# Side-chain edits in a minibinder against an acetyltransferase

Target acetyltransferase: MKSQMNLGTKAYEQIEKIVPINQKLVQELNTGVHSGDEVRQTVSQIINEKIDPSTEIRLPFWTDFGRNLHIGKNVFINSGSMFTDMGGIYLGDNVLIGPNVTIASVNHRIDPEQRRHLDLKSVYIHDNAWIGSNVTVIPGVVIGENSIVGAGAVVTKNVPANTIVGGVPAQIIRTIKGEN

Starting binder: MSKVEKYEKAMEKAMKELRKEYKKAQKIKGDKGVTKEDFLDMEAMLTLSSAYGKTPSEMLEEALKIIKKKLKS

Co-folded model of the target and the binder:
Amino acid sequence: MKSQMNLGTKAYEQIEKIVPINQKLVQELNTGVHSGDEVRQTVSQIINEKIDPSTEIRLPFWTDFGRNLHIGKNVFINSGSMFTDMGGIYLGDNVLIGPNVTIASVNHRIDPEQRRHLDLKSVYIHDNAWIGSNVTVIPGVVIGENSIVGAGAVVTKNVPANTIVGGVPAQIIRTIKGEN
Amino acid sequence: MSKVEKYEKAMEKAMKELRKEYKKAQKIKGDKGVTKEDFLDMEAMLTLSSAYGKTPSEMLEEALKIIKKKLKS
Repeated sequence: MKSQMNLGTKAYEQIEKIVPINQKLVQELNTGVHSGDEVRQTVSQIINEKIDPSTEIRLPFWTDFGRNLHIGKNVFINSGSMFTDMGGIYLGDNVLIGPNVTIASVNHRIDPEQRRHLDLKSVYIHDNAWIGSNVTVIPGVVIGENSIVGAGAVVTKNVPANTIVGGVPAQIIRTIKGEN
Repeated sequence: MSKVEKYEKAMEKAMKELRKEYKKAQKIKGDKGVTKEDFLDMEAMLTLSSAYGKTPSEMLEEALKIIKKKLKS
């Protein structure tokens, strides 16, 4: 889903009150030693939604906003992943996120006169998708169910269900056939 | 239907309805009713509905109330 948010609008001003709260929680999360339950509890505060007990998140864990990140059941997020989630980031059930993955839902404008203003483009990662290490997903991408993104890829277009992609920019490598 | 598919469809439905109602408002009063800036702000608020603890449908309802009020004033 695509929308625009200019600096100084009502939507922007209300959102900017959330950012310092998120940054404090993120710093607290990534400092010191925490149990798995403590990580889920703090991430639940960051995203303002209860993290299912089956989901595991390894640290460090980064968001620049937090309140528009949605995490399903039985998700695994490895260390060093970063979510710029104002535009909405939705992780389905059983999603695997490799280390140092970046998922962005916000673009700045191409026009330098408008550069500071934001384009919001939601990202949807459907159930059972596996995102490899050091992948970048750009704003507005939909990754289909069961699909695999090879390590180091930059995903610039939607990935169909049951598909393996890789490279920069990511291209379809092959489809995934059911084992049954 | 998966949780993500439900969210995606709910957001698409809500945004489509908002855009439809903006087009209607433009035909009634043009920018004297709902301005382009008002509309863009409503789209952004809808995209951010979860940040305000609301579903896409709930945020749409609020936007539609604002549109109706602006068409009356």

All structures and binding changes described here are computed predictions, and none was confirmed by measurement.

## Step 1: A51Y

A51, in binder helix 2, rests against target loop residues F65 and R67. In silico, A51Y should lower affinity sharply, so the starting binder remains the working design. The tyrosine also reaches target I18, but binder A44 loses target M5 and binder D41 loses its backbone hydrogen bond to target A11. The large ring probably displaces the helix.

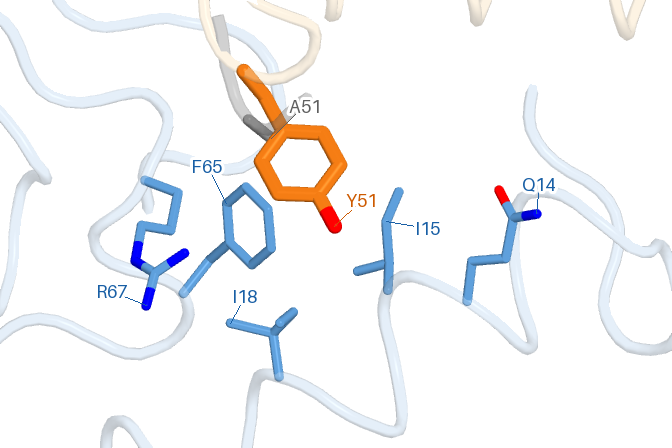
A51Y beside target I18, F65 and R67, with the old side chain gray, the new one orange and target residues blue. Each close-up shows one of several predicted models, with close polar atoms joined by dashes; the text follows the consensus of the predictions, so the two can differ.

## Step 2: S50W

Binder S50, in helix 2, hydrogen-bonds to target N68, H70 and the R67 backbone. The predicted annotation for S50W is affinity-neutral, and serine stays. Tryptophan gives up those bonds and lies against target H70 and Y90, so aromatic contact may offset the polar loss.

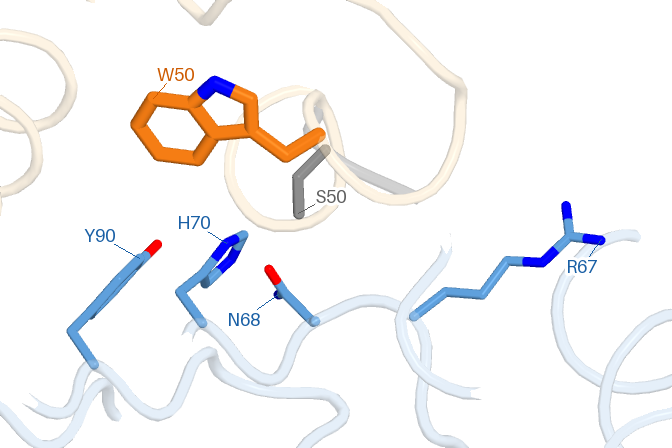
S50W with target R67, N68, H70 and Y90.

## Step 3: E12M

E12, in binder helix 1, touches target M1. Incorporating E12M is expected to leave affinity about the same, and it is not kept. Methionine makes the same contact, suggesting that the charge matters little.

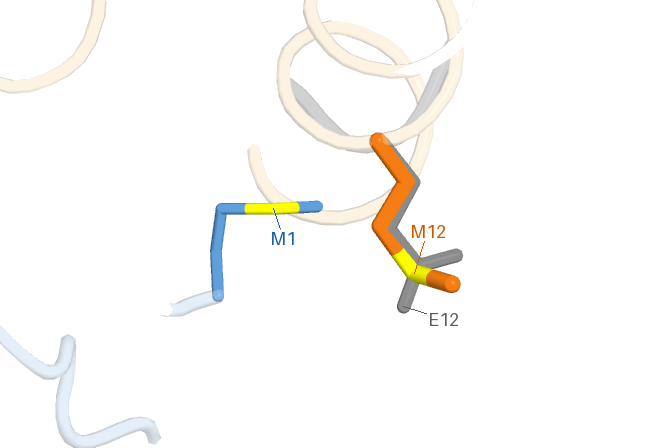
E12M next to target M1.

## Step 4: M11V

Binder M11, also in helix 1, lies against target M1. Our model estimates that M11V diminishes binding, so methionine stays. Valine still touches target M1, leaving the loss unexplained by contacts alone. A short, branched side chain may fit less snugly and generally suits a helix less well.

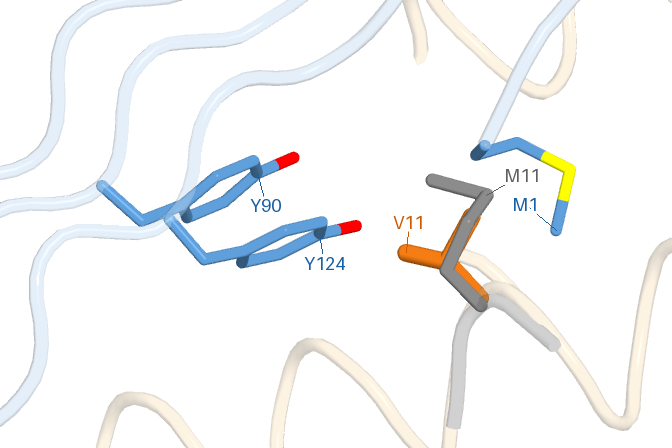
M11V with target M1, Y90 and Y124.

## Step 5: V4F

Early in helix 1, binder V4 meets target Y90, Y124 and H126. The computed outcome of V4F is a less stable complex, and the edit is dropped. Phenylalanine keeps target Y90 and reaches H70, I71, G72, L91 and G92, but leaves Y124 and H126. Despite its wider reach, the ring may be too bulky for the valine's site.

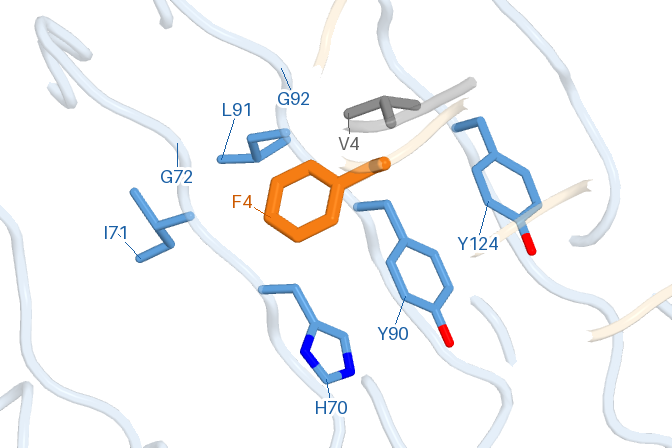
V4F among target H70, I71, G72, Y90, L91, G92 and Y124.

## Step 6: Y52F

Y52, in binder helix 2, leans on and hydrogen-bonds to Q14 in a target helix. In silico, Y52F should raise affinity, and it enters the working design. Phenylalanine keeps the contact without the hydrogen bond. Ring packing is probably what counts, and the hydroxyl may cost more to remove from water than its bond repays.

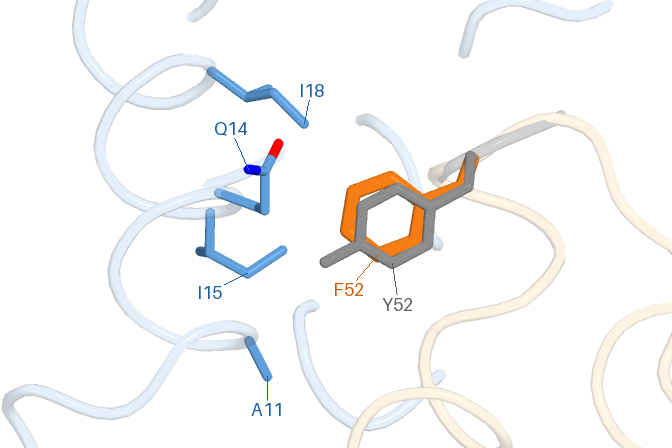
Y52F beside target A11, Q14, I15 and I18.

## Step 7: S50Q

In the working design, binder S50 hydrogen-bonds to target N68 and H70. S50Q is annotated as affinity-neutral in the prediction and is not adopted. Glutamine instead touches target H70 and Y90 and hydrogen-bonds to the latter. As with tryptophan, new contacts seem to compensate for the old.

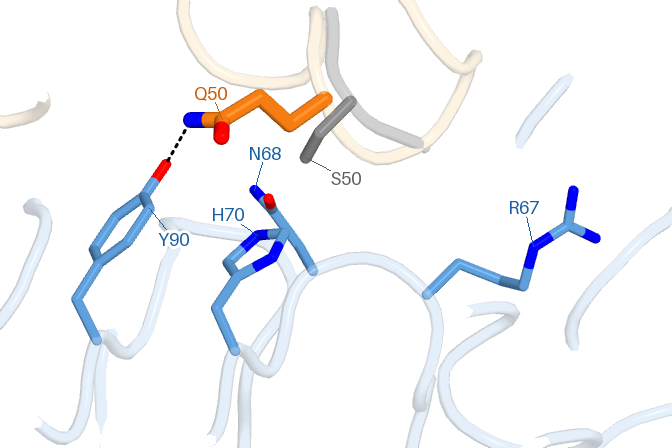
S50Q with target R67, N68, H70 and Y90.

## Step 8: L48Q

Binder L48, in helix 2, nestles among target I15, F65, M86 and L120. Incorporating L48Q is predicted to reduce affinity greatly, so leucine stays. Glutamine touches target M5 and I15 and bonds to the M86 backbone, but loses F65 and L120. A polar amide is likely a poor match for this hydrophobic pocket, even with a hydrogen bond.

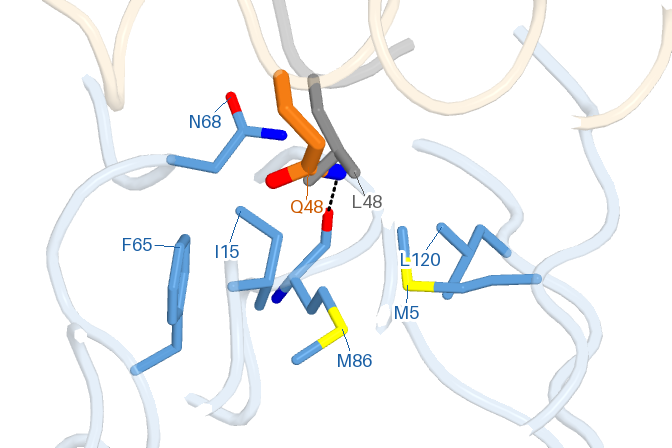
L48Q among target M5, I15, F65, N68, M86 and L120.

## Step 9: Y7H

Y7, in binder helix 1, contacts and hydrogen-bonds to Y90 on a target strand. Our model estimates that Y7H changes binding little, and it is not retained. Histidine keeps the contact but loses the bond, which therefore seems dispensable.

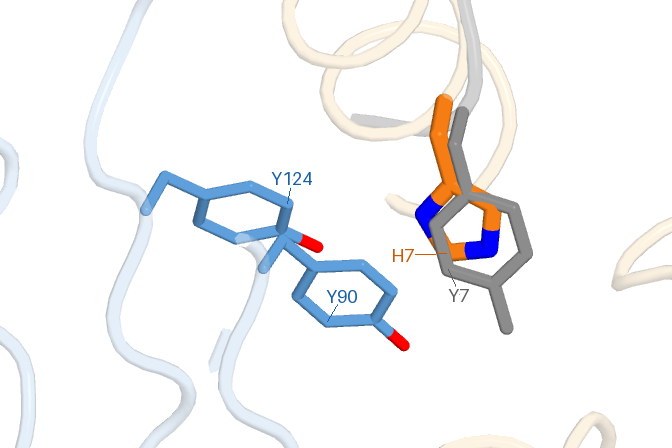
Y7H near target Y90 and Y124.

## Step 10: M11W

Binder M11 still rests on target M1. The predicted outcome of M11W is a strongly destabilized complex, and methionine again stays. Tryptophan touches target M1 and K2, but binder M15 loses target M1, and binder E8 and R19 lose their hydrogen bonds to target H126 and the K2 backbone, respectively. The ring probably crowds the target's N-terminus. Together with valine, this suggests a need for a long, slim side chain.

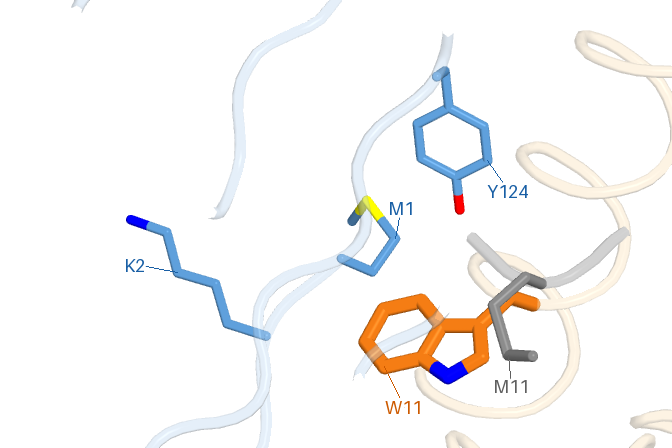
M11W with target M1, K2 and Y124.

## Step 11: E43S

Binder E43, in helix 2, only grazes target S3. In silico, E43S should not appreciably alter affinity, and it is set aside. Serine is similarly peripheral. Binder R19 loses its bond to the target K2 backbone, apparently at little cost.

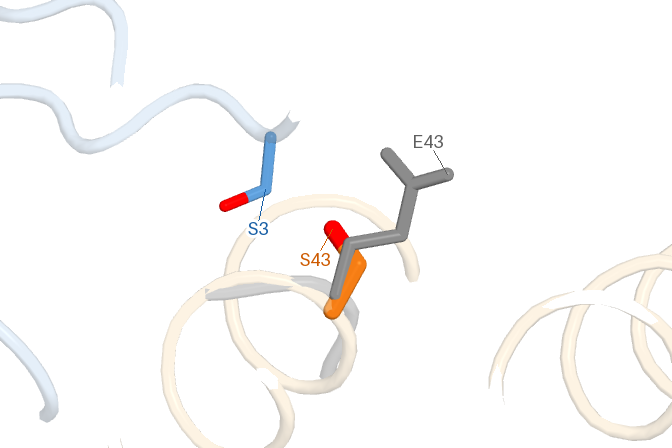
E43S near target S3.

## Step 12: F52D

Binder F52, introduced earlier, sits against target Q14. The computed annotation for F52D is affinity-reducing, so phenylalanine remains. Aspartate hydrogen-bonds to target Q14 but loses the packing, and binder A51 loses target R67. Like the tyrosine comparison, this suggests that nonpolar surface is worth more here than a hydrogen bond.

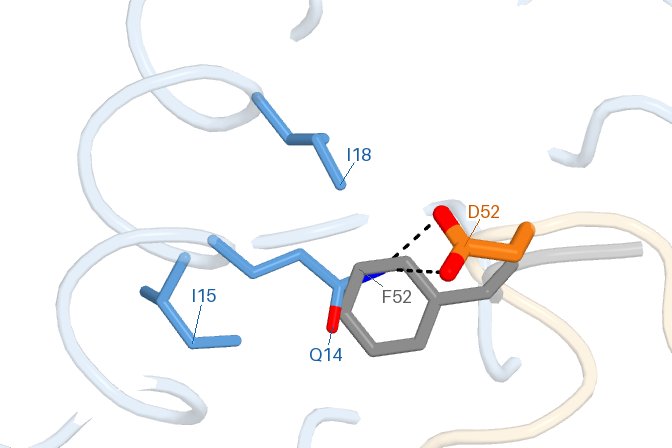
F52D beside target Q14, I15 and I18.

## Step 13: A44Y

A44, in binder helix 2, touches target M5. Incorporating A44Y is expected to reduce affinity severely, and the edit is discarded. The variant cannot be placed reliably on the target, so its contacts offer no explanation. The helix may simply lie too close to the target to admit a ring.

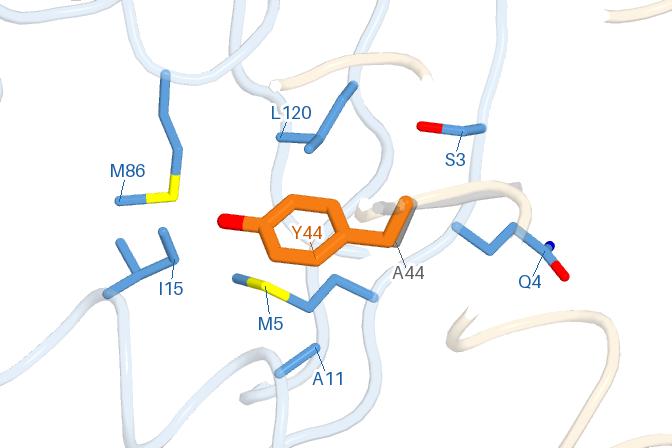
A44Y with target S3, Q4, M5, A11, I15, M86 and L120.

## Step 14: A44S

The same binder alanine, against target M5, is next changed to serine. Our model estimates that A44S leaves binding essentially unchanged, and alanine stays. Serine keeps target M5 and adds a hydrogen bond to the Q4 backbone. Small size appears to matter more than polarity here.

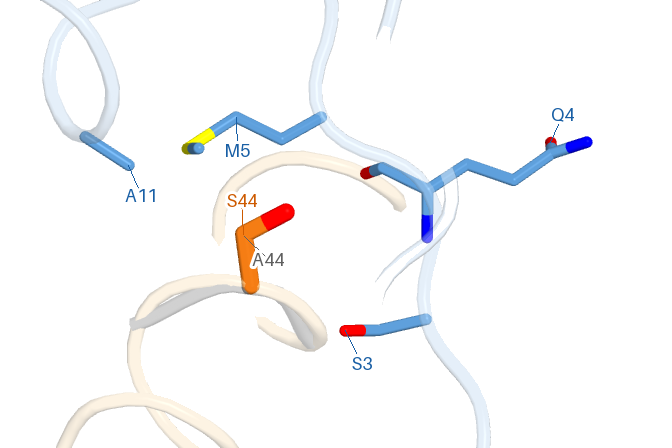
A44S with target S3, Q4, M5 and A11.

## Step 15: Y7R

Binder Y7 still lies against and hydrogen-bonds to target Y90. The predicted outcome of Y7R is a more stable complex, and it joins Y52F in the working design. Arginine retains contact with target Y90, touches and hydrogen-bonds to H70, and forms a salt bridge with E49. Its length and charge probably let it engage partners that tyrosine and histidine miss.

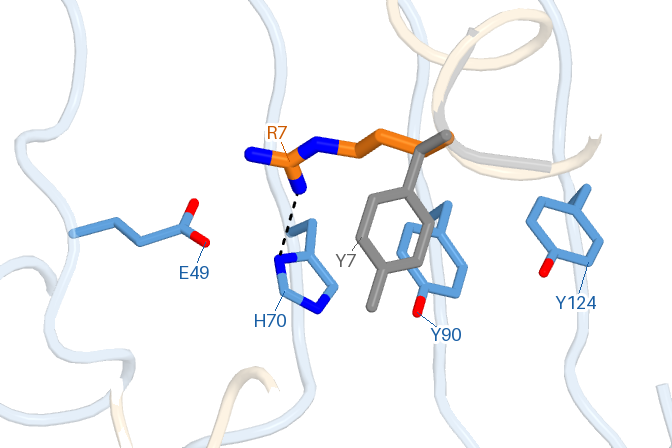
Y7R with target E49, H70, Y90 and Y124.

## Step 16: E43G

Binder E43 remains at the margin, close to target S3. In silico, E43G should lower affinity, so glutamate stays. Glycine hardly meets the target either, and binder R19 loses its bond to the target K2 backbone. Serine lost that bond without penalty, so glycine's tendency to loosen helices is the likelier cause.

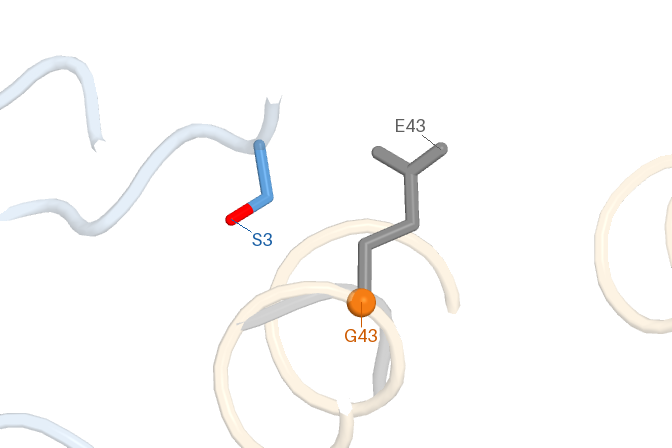
E43G near target S3.

## Step 17: E12Q

Binder E12 still contacts target M1. The predicted annotation for E12Q is affinity-neutral, and it is not carried forward. Glutamine preserves the contact, as methionine did, again suggesting indifference to charge.

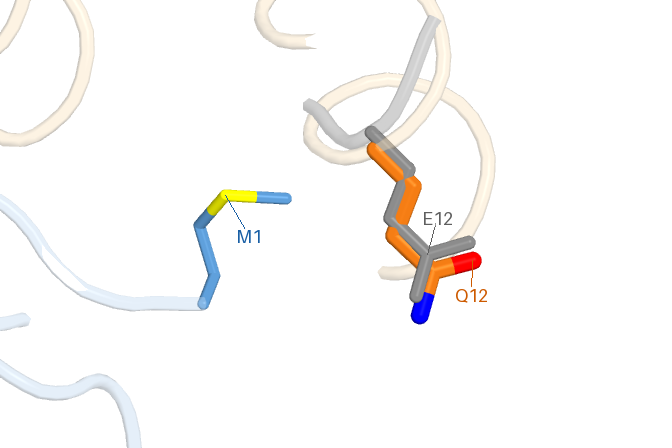
E12Q next to target M1.

## Step 18: E8Y

E8, in binder helix 1, touches target Y124 and hydrogen-bonds to target H126. Incorporating E8Y is predicted to boost affinity, and it enters the working design. Tyrosine gives up the bond and lies against target M1, Y90 and Y124, a largely nonpolar patch that probably suits a ring better than a carboxylate. Nearby, binder V4 shifts from target H126 toward H70 and I71, and binder K3 replaces R7 in the salt bridge with target E49.

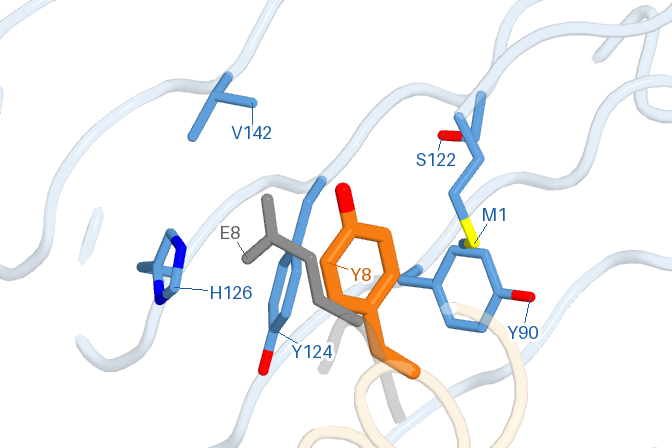
E8Y with target M1, Y90, S122, Y124, H126 and V142.

## The design with Y7R/E8Y/Y52F

The best design overall carries Y7R/E8Y/Y52F. It is predicted to bind far better than the starting binder, and its interface is modelled with confidence.

Final binder: MSKVEKRYKAMEKAMKELRKEYKKAQKIKGDKGVTKEDFLDMEAMLTLSSAFGKTPSEMLEEALKIIKKKLKS

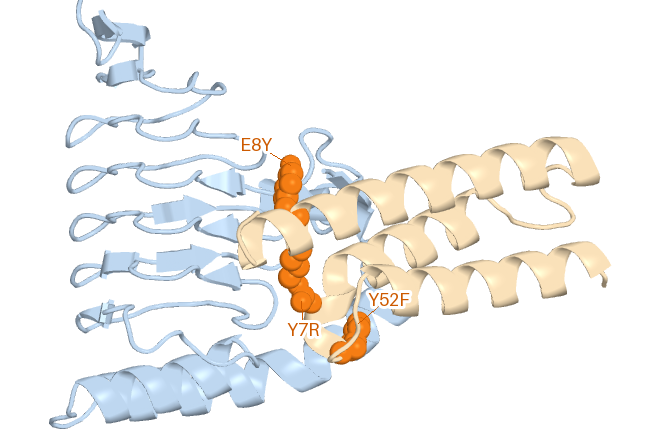
The final complex, with the target pale blue, the binder pale orange and the side chains that differ from the start as orange spheres.

## What the predictions favor against this target

On binder helix 2, the predictions favor hydrophobic L48 in the pocket of target I15, F65 and M86. They favor small side chains on either side of it: alanine or serine at 44, against target M5, and alanine at 51, against target F65 and R67. At binder position 52, phenylalanine against target Q14 is preferred to either hydrogen-bonding residue tried.

On binder helix 1, they favor compact V4, long and positive R7, and aromatic Y8 around target H70, Y90 and Y124, with flexible M11 against target M1. Binder positions 12 and 50 tolerate the alternatives tried, and position 43 accepts serine.

The predictions disfavor bulky rings at binder positions 4, 11, 44 and 51, valine at 11, glycine at 43, and trading hydrophobic contact for a polar bond at 48 or 52.